# Fitting an antibody Fv to a bacterial response regulator

The chosen site on a response regulator from Acetobacteraceae poses a mixed chemical problem. A helix exposes nonpolar side chains close to acidic ones, and the adjoining loops add prolines and charges of both signs. A binder has to cover hydrocarbon surface while accommodating polar groups that would otherwise face water. All structures and outcomes here come from computation, and none has been checked by experiment.

Target sequence: MPPSLSCCPEQGALVLIVEDEALQRISLMDLVEEAGYRVLEAADADQAMDVLERRSDIRIVMADVDMPGTMDGLGLVGIVRARWPSIDIIVTSGRGIPHSGTIPPRATFLPKPLNEHRVRGALEAFA

Starting antibody Fv: VH: QVQLQQSRAELARPGASVKMSCKASGYTSTSYLIQWVKQRPGQALEWIGYISIKRGTSKNNQKFKDKATLTADKSSSTAYMQLSSLTSDDSAVYYCARITLDNTYWGQGTTLTVSS VL: DIVLTQSPAILSVTPGDSVSLSCRASQSVISNLHWYQQRSHESPRLLITYATKLASGIPSRFSGNGSGTDFTLNINSVETEDFGMYFCQQNFSDQYTFGGGTKLEIK

Residues are numbered sequentially along each chain, not by an antibody convention. Binder residues are marked heavy or light, and the others belong to the target. Each round modifies the best design so far, called the template.

## 1. Heavy positions 33, 52 and 101

Binding-wise, the variant with proline in place of heavy Leu33, asparagine in place of heavy Ser52 and lysine in place of heavy Leu101 is predicted to be severely impaired. It has no reliable pose, so its contacts are unknown.

In the template, heavy Leu33 in CDR-H1 rests on the target's Leu23 and Ile26, while heavy Ser52 in CDR-H2 only grazes Ile26. Heavy Leu101 in CDR-H3 lies against Gln24, Ser27, Leu28 and Leu114. Proline constrains the backbone, and lysine brings a charge to a partly nonpolar pocket. Either could be costly, but their effects cannot be separated. The template stays.

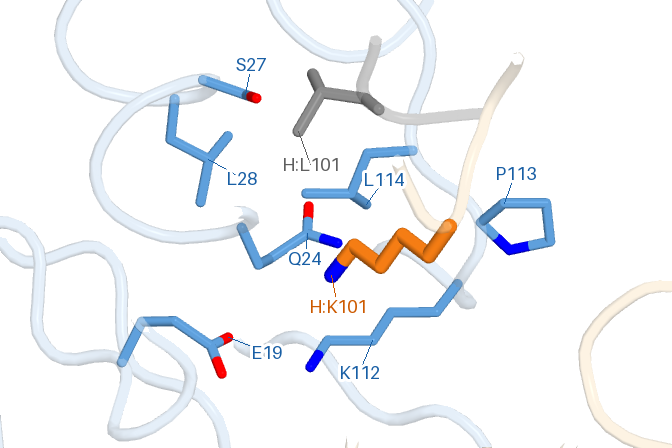
Lysine in place of heavy Leu101, overlaid on the template's pose near target Gln24, Ser27, Leu28 and Leu114, with the old side chain gray, the new one orange and target residues blue. These views use one predicted model apiece and draw its polar contacts as dashes; the discussion ignores those that don't recur across predictions.

## 2. Heavy positions 31 and 101, light position 50

Here is the call for arginine in place of heavy Ser31, phenylalanine in place of heavy Leu101 and arginine in place of light Tyr50: predicted binding is sharply down. The variant cannot be placed with confidence and is dropped.

Heavy Ser31 in CDR-H1 only brushes Asp30, whereas light Tyr50 in CDR-L2 hydrogen-bonds to Gln24 and lies against Lys112 and Pro113. Arginine there removes the ring and may repel Lys112. Phenylalanine keeps heavy position 101 nonpolar but may be too bulky. No single change can be blamed.

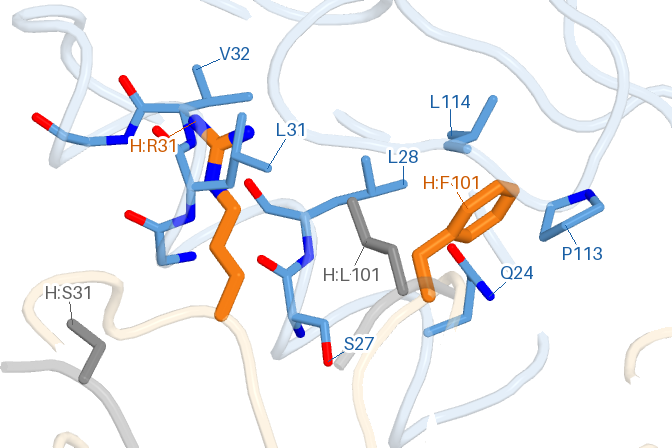
Phenylalanine in place of heavy Leu101 and arginine in place of heavy Ser31, overlaid on the template's pose near target Ser27, Leu28, Asp30 and Leu114.

## 3. Heavy positions 55 and 102, light position 49

As for isoleucine in place of heavy Arg55, leucine in place of heavy Asp102 and tyrosine in place of light Thr49, the binder is expected to end up binding far worse. No dependable pose emerges, and the template is kept.

Heavy Arg55 in CDR-H2 lies along Met29 and forms salt bridges with Asp30 and Glu33, which isoleucine cannot do. Heavy Asp102 in CDR-H3 and the framework residue light Thr49 both touch Pro113. Lost charge pairing and crowding around that proline are both plausible causes.

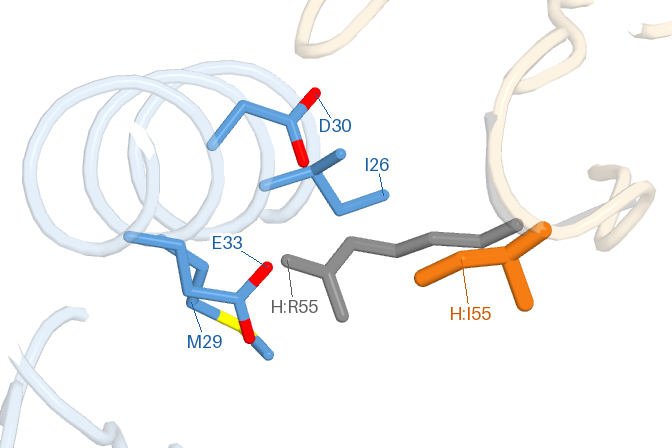
Isoleucine in place of heavy Arg55, overlaid on the template's pose near target Met29, Asp30 and Glu33.

## 4. Heavy position 33

Should the binder carry isoleucine in place of heavy Leu33, its predicted affinity holds about steady. Isoleucine keeps the contacts with Leu23 and Ile26 and also reaches Ser27. The two isomers apparently cover this patch equally well, and the added contact brings no clear benefit. Leucine remains.

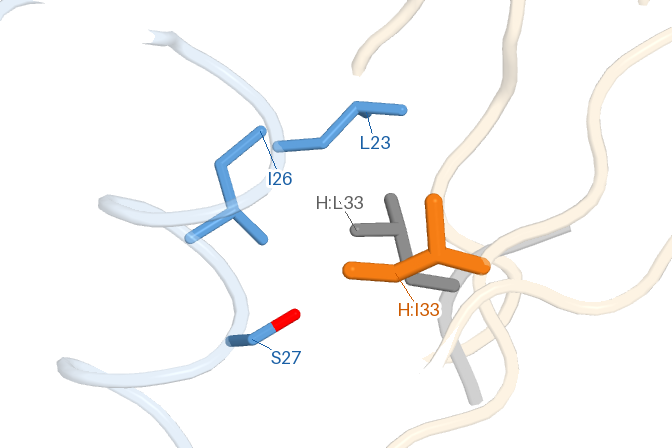
Isoleucine in place of heavy Leu33, with target Leu23, Ile26 and Ser27.

## 5. Heavy position 31

For glycine in place of heavy Ser31, the computed verdict is a roughly equivalent binder. The serine's faint touch on Asp30 disappears, and glycine makes no lasting contact. This side chain therefore seems to contribute little, and the template is unchanged.

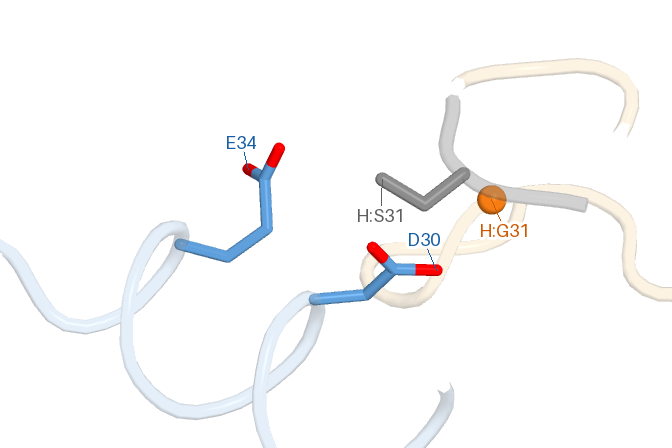
Glycine in place of heavy Ser31, with target Asp30 and Glu34.

## 6. Heavy positions 50 and 52, light position 53

When arginine in place of heavy Tyr50, alanine in place of heavy Ser52 and methionine in place of light Lys53 are introduced, the modelled complex is much weaker. Its pose is unresolved, and the changes are discarded.

Heavy Tyr50 in CDR-H2 covers Ala22, Leu23 and Ile26, a nonpolar patch with no charge to pair with arginine. Heavy Ser52 is marginal, and light Lys53 in CDR-L2 leans on Pro113. The lost ring is the likeliest cause, though this round does not isolate it.

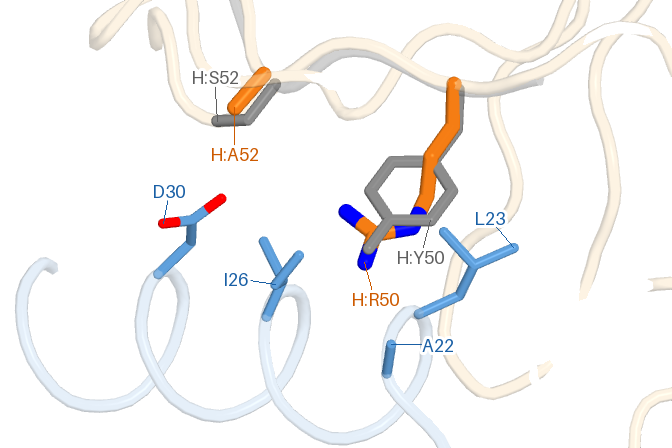
Arginine in place of heavy Tyr50 and alanine in place of heavy Ser52, overlaid on the template's pose near target Ala22, Leu23 and Ile26.

## 7. Light position 94

Binding-wise, the variant with asparagine in place of light Asp94 is predicted to be improved. The aspartate in CDR-L3 has no stable target contact. Asparagine just reaches Asp20, and nearby light Phe92 settles against Pro68.

The amide has nearly the same shape as the carboxylate but no charge. This probably relieves repulsion from the target's Asp20 and Glu21 and lets the loop approach. The variant becomes the template.

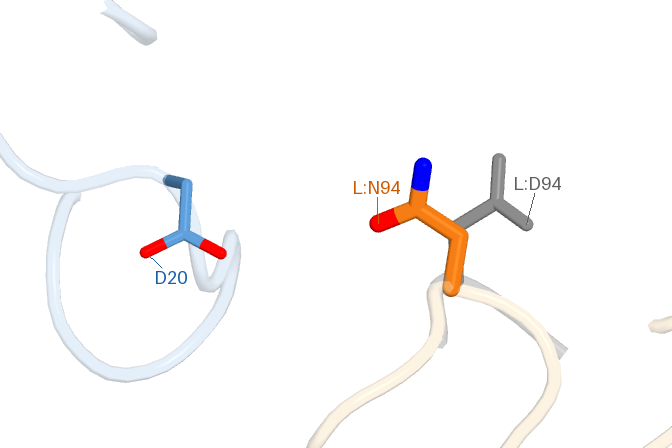
Asparagine in place of light Asp94, with target Asp20.

## 8. Heavy position 50

Here is the call for arginine in place of heavy Tyr50 alone: computed binding is steeply down. The ring's fit over Ala22, Leu23 and Ile26 gives way to a complex with no trustworthy pose.

This change is thus sufficient for a loss like that of round 6. A flexible, charged side chain appears to be a poor cover for this hydrocarbon surface. Tyrosine stays.

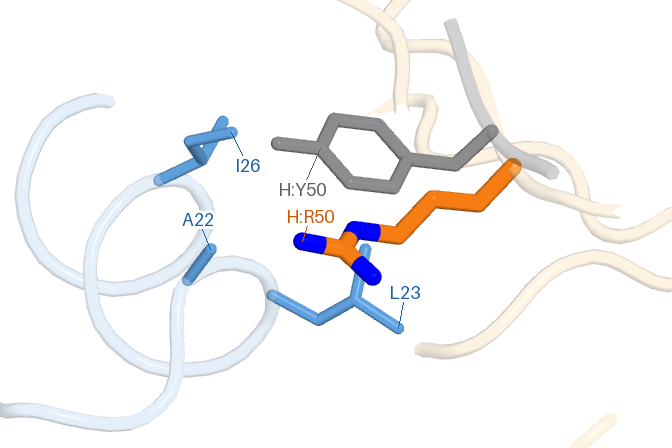
Arginine in place of heavy Tyr50, with target Ala22, Leu23 and Ile26.

## 9. Light position 50

As for serine in place of light Tyr50, the binder is predicted to end up binding worse. Serine retains a hydroxyl but loses the hydrogen bond to Gln24 and the packing on Lys112, and it only skims Pro113. Heavy Asp102 also loses its contact with Pro113.

The tyrosine ring probably both supplies packing surface and holds its hydroxyl within reach of the target. The template keeps it.

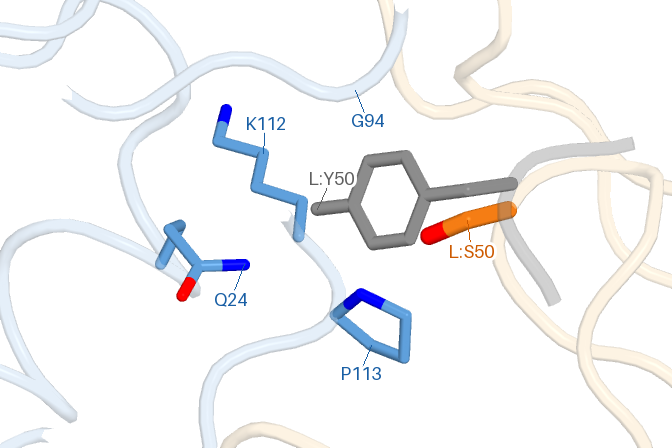
Serine in place of light Tyr50, with target Gln24, Lys112 and Pro113.

## 10. Heavy positions 33 and 55, light position 96

Should the binder carry tyrosine in place of heavy Leu33, glutamate in place of heavy Arg55 and lysine in place of light Tyr96, its predicted affinity falls greatly. No credible pose is found, and the variant is set aside.

Tyrosine may overfill the space beside Leu23 and Ile26, and glutamate would face the like charges of Asp30 and Glu33. Light Tyr96 in CDR-L3 hydrogen-bonds to Glu21 and rests on both Glu21 and Leu23. Lysine might pair with Glu21 but lacks the flat ring. The individual costs remain unknown.

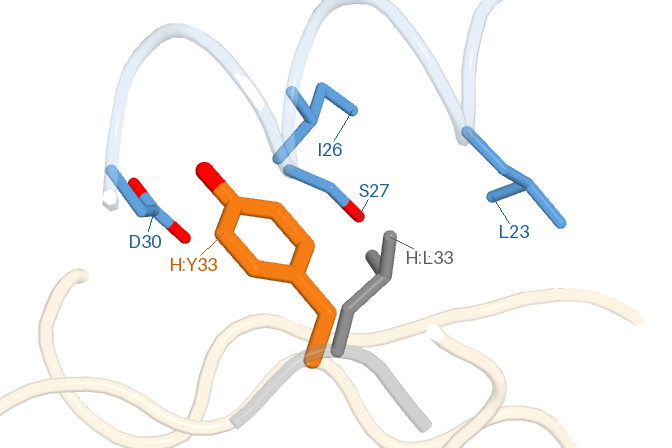
Tyrosine in place of heavy Leu33, overlaid on the template's pose near target Leu23, Ile26 and Ser27.

## 11. Light positions 30, 31 and 93

For leucine in place of light Ile30, alanine in place of light Ser31 and asparagine in place of light Ser93, the computed verdict is an improved binder.

In CDR-L1, leucine keeps isoleucine's contact with Arg95 and extends to Asp66. Alanine sits against Arg95, where serine only brushed Gly94 and Arg95. In CDR-L3, light Asn93 lightly touches Asp20 and Pro68, whereas serine had no steady partner. Light Phe92, however, loses its packing on Pro68.

A closer fit along these target loops may explain the gain, but the credit belongs to the set. All three changes enter the template.

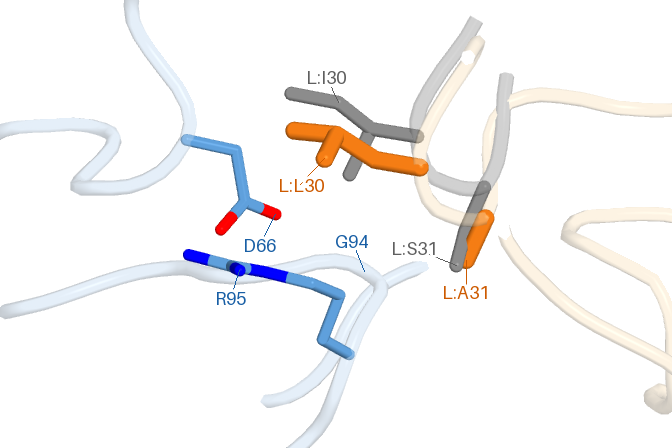
Leucine in place of light Ile30 and alanine in place of light Ser31, with target Asp66, Gly94 and Arg95.

## 12. Light position 92

When tyrosine in place of light Phe92 is introduced, the modelled complex is essentially no different. Phenylalanine only grazes Asp66, while tyrosine rests on Pro68. Aromatic rings often pack well on proline, but this contact yields no evident advantage. The template retains phenylalanine.

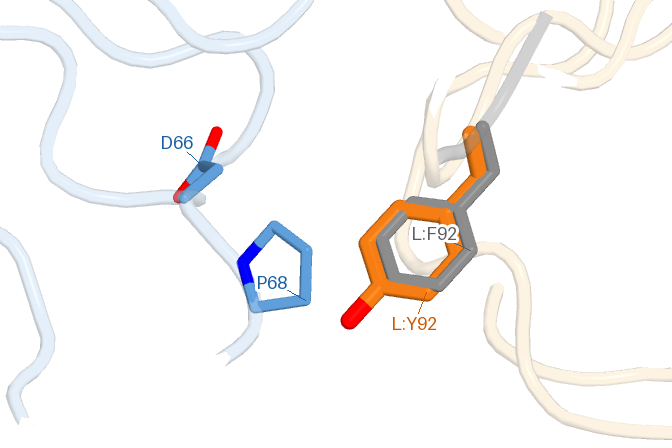
Tyrosine in place of light Phe92, with target Asp66 and Pro68.

## 13. Heavy positions 50 and 55, light position 94

Binding-wise, the variant with glutamine in place of heavy Tyr50, glutamate in place of heavy Arg55 and threonine in place of light Asn94 is predicted to be heavily impaired. It lacks a well-defined pose and is not kept.

Glutamine takes the ring off Ala22, Leu23 and Ile26, and glutamate again reverses the charge facing Asp30 and Glu33. In the current template, light Asn94 hydrogen-bonds to the backbone of Asp20 and Ala22, which threonine may be too short to reproduce. Any of these could contribute.

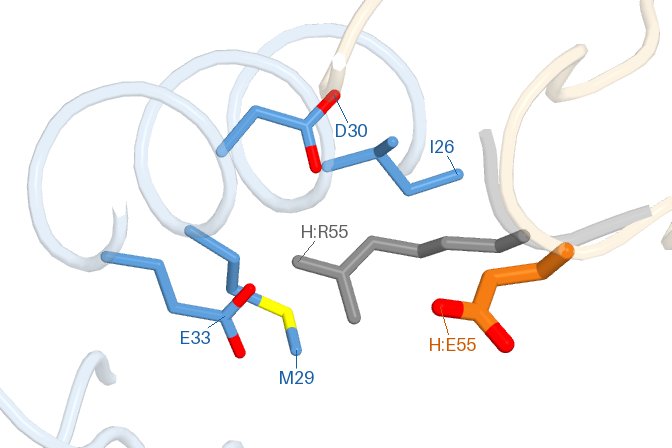
Glutamate in place of heavy Arg55, overlaid on the template's pose near target Met29, Asp30 and Glu33.

## 14. Heavy position 99, light positions 91 and 92

Here is the call for valine in place of heavy Ile99, serine in place of light Asn91 and tyrosine in place of light Phe92: predicted binding is up.

Valine in CDR-H3 keeps the contact with Leu23, and serine in CDR-L3 keeps the one with Glu21. Light Tyr92 skirts Asp20, Asp66 and Pro68, where phenylalanine grazed only Asp66. The clearer gains lie elsewhere. The backbone of heavy Leu101 now hydrogen-bonds to Gln24, and light Tyr96 bonds to the backbone of Ala22 and Leu23.

The smaller side chains may let their neighbors seat more closely. Tyrosine alone made little difference in round 12, so the gain seems to require at least one of the other changes. All three are adopted.

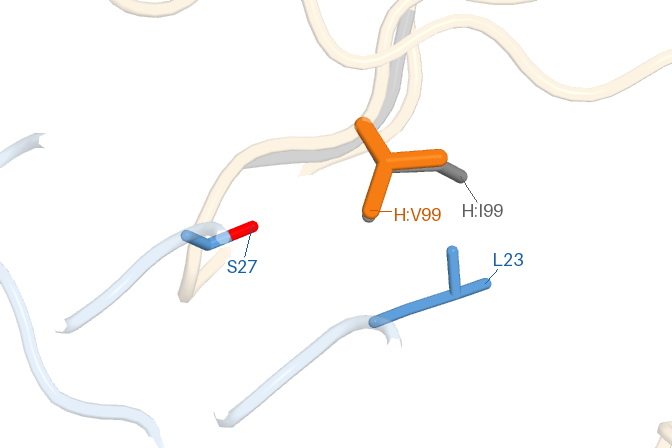
Valine in place of heavy Ile99, with target Leu23 and Ser27.

## The resulting design

The round 14 variant is the best overall. It has a confidently modelled interface and is predicted to bind far better than the starting Fv. It carries heavy Val99 and light Leu30, Ala31, Ser91, Tyr92, Asn93 and Asn94.

Final sequence: VH: QVQLQQSRAELARPGASVKMSCKASGYTSTSYLIQWVKQRPGQALEWIGYISIKRGTSKNNQKFKDKATLTADKSSSTAYMQLSSLTSDDSAVYYCARVTLDNTYWGQGTTLTVSS VL: DIVLTQSPAILSVTPGDSVSLSCRASQSVLANLHWYQQRSHESPRLLITYATKLASGIPSRFSGNGSGTDFTLNINSVETEDFGMYFCQQSYNNQYTFGGGTKLEIK

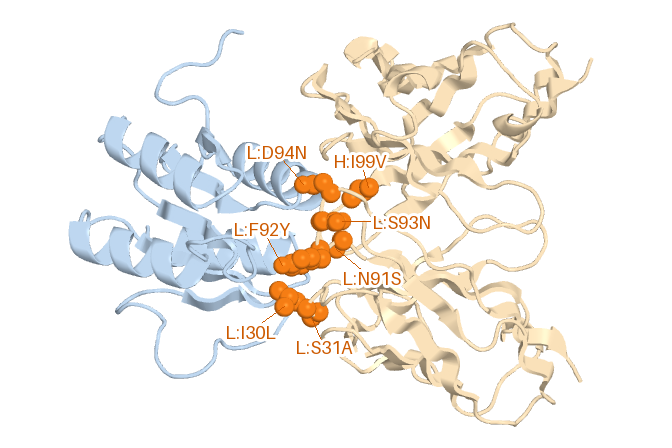
The whole final complex, with the target pale blue, the binder pale orange and the side chains that differ from the start as orange spheres.

## What the target asks of a binder

The predictions favor nonpolar cover for Ala22, Leu23 and Ile26, supplied by the ring of heavy Tyr50, leucine or isoleucine at heavy position 33, and a compact aliphatic residue at heavy position 99. They also favor light Tyr50, which bridges Gln24 and the Lys112–Pro113 loop. Heavy Leu101 against Leu28 and Leu114, heavy Lys54 and Arg55 opposite the helix's acidic residues, and light Tyr96 at Glu21 and Leu23 persist throughout, though none is tested alone.

Near Asp20 and Glu21, the models prefer neutral hydrogen-bonding side chains, most clearly asparagine at light position 94. Aliphatic residues at light positions 30 and 31 appear to suit Arg95, while heavy position 31 tolerates glycine and light position 92 accepts either phenylalanine or tyrosine.

The predictions argue against arginine at heavy position 50, shrinking light Tyr50 to serine, and a carboxylate at light position 94. On the weaker evidence of combined changes, they also argue against removing the positive charge at heavy position 55 or departing from aliphatic side chains of leucine's size at heavy positions 33 and 101.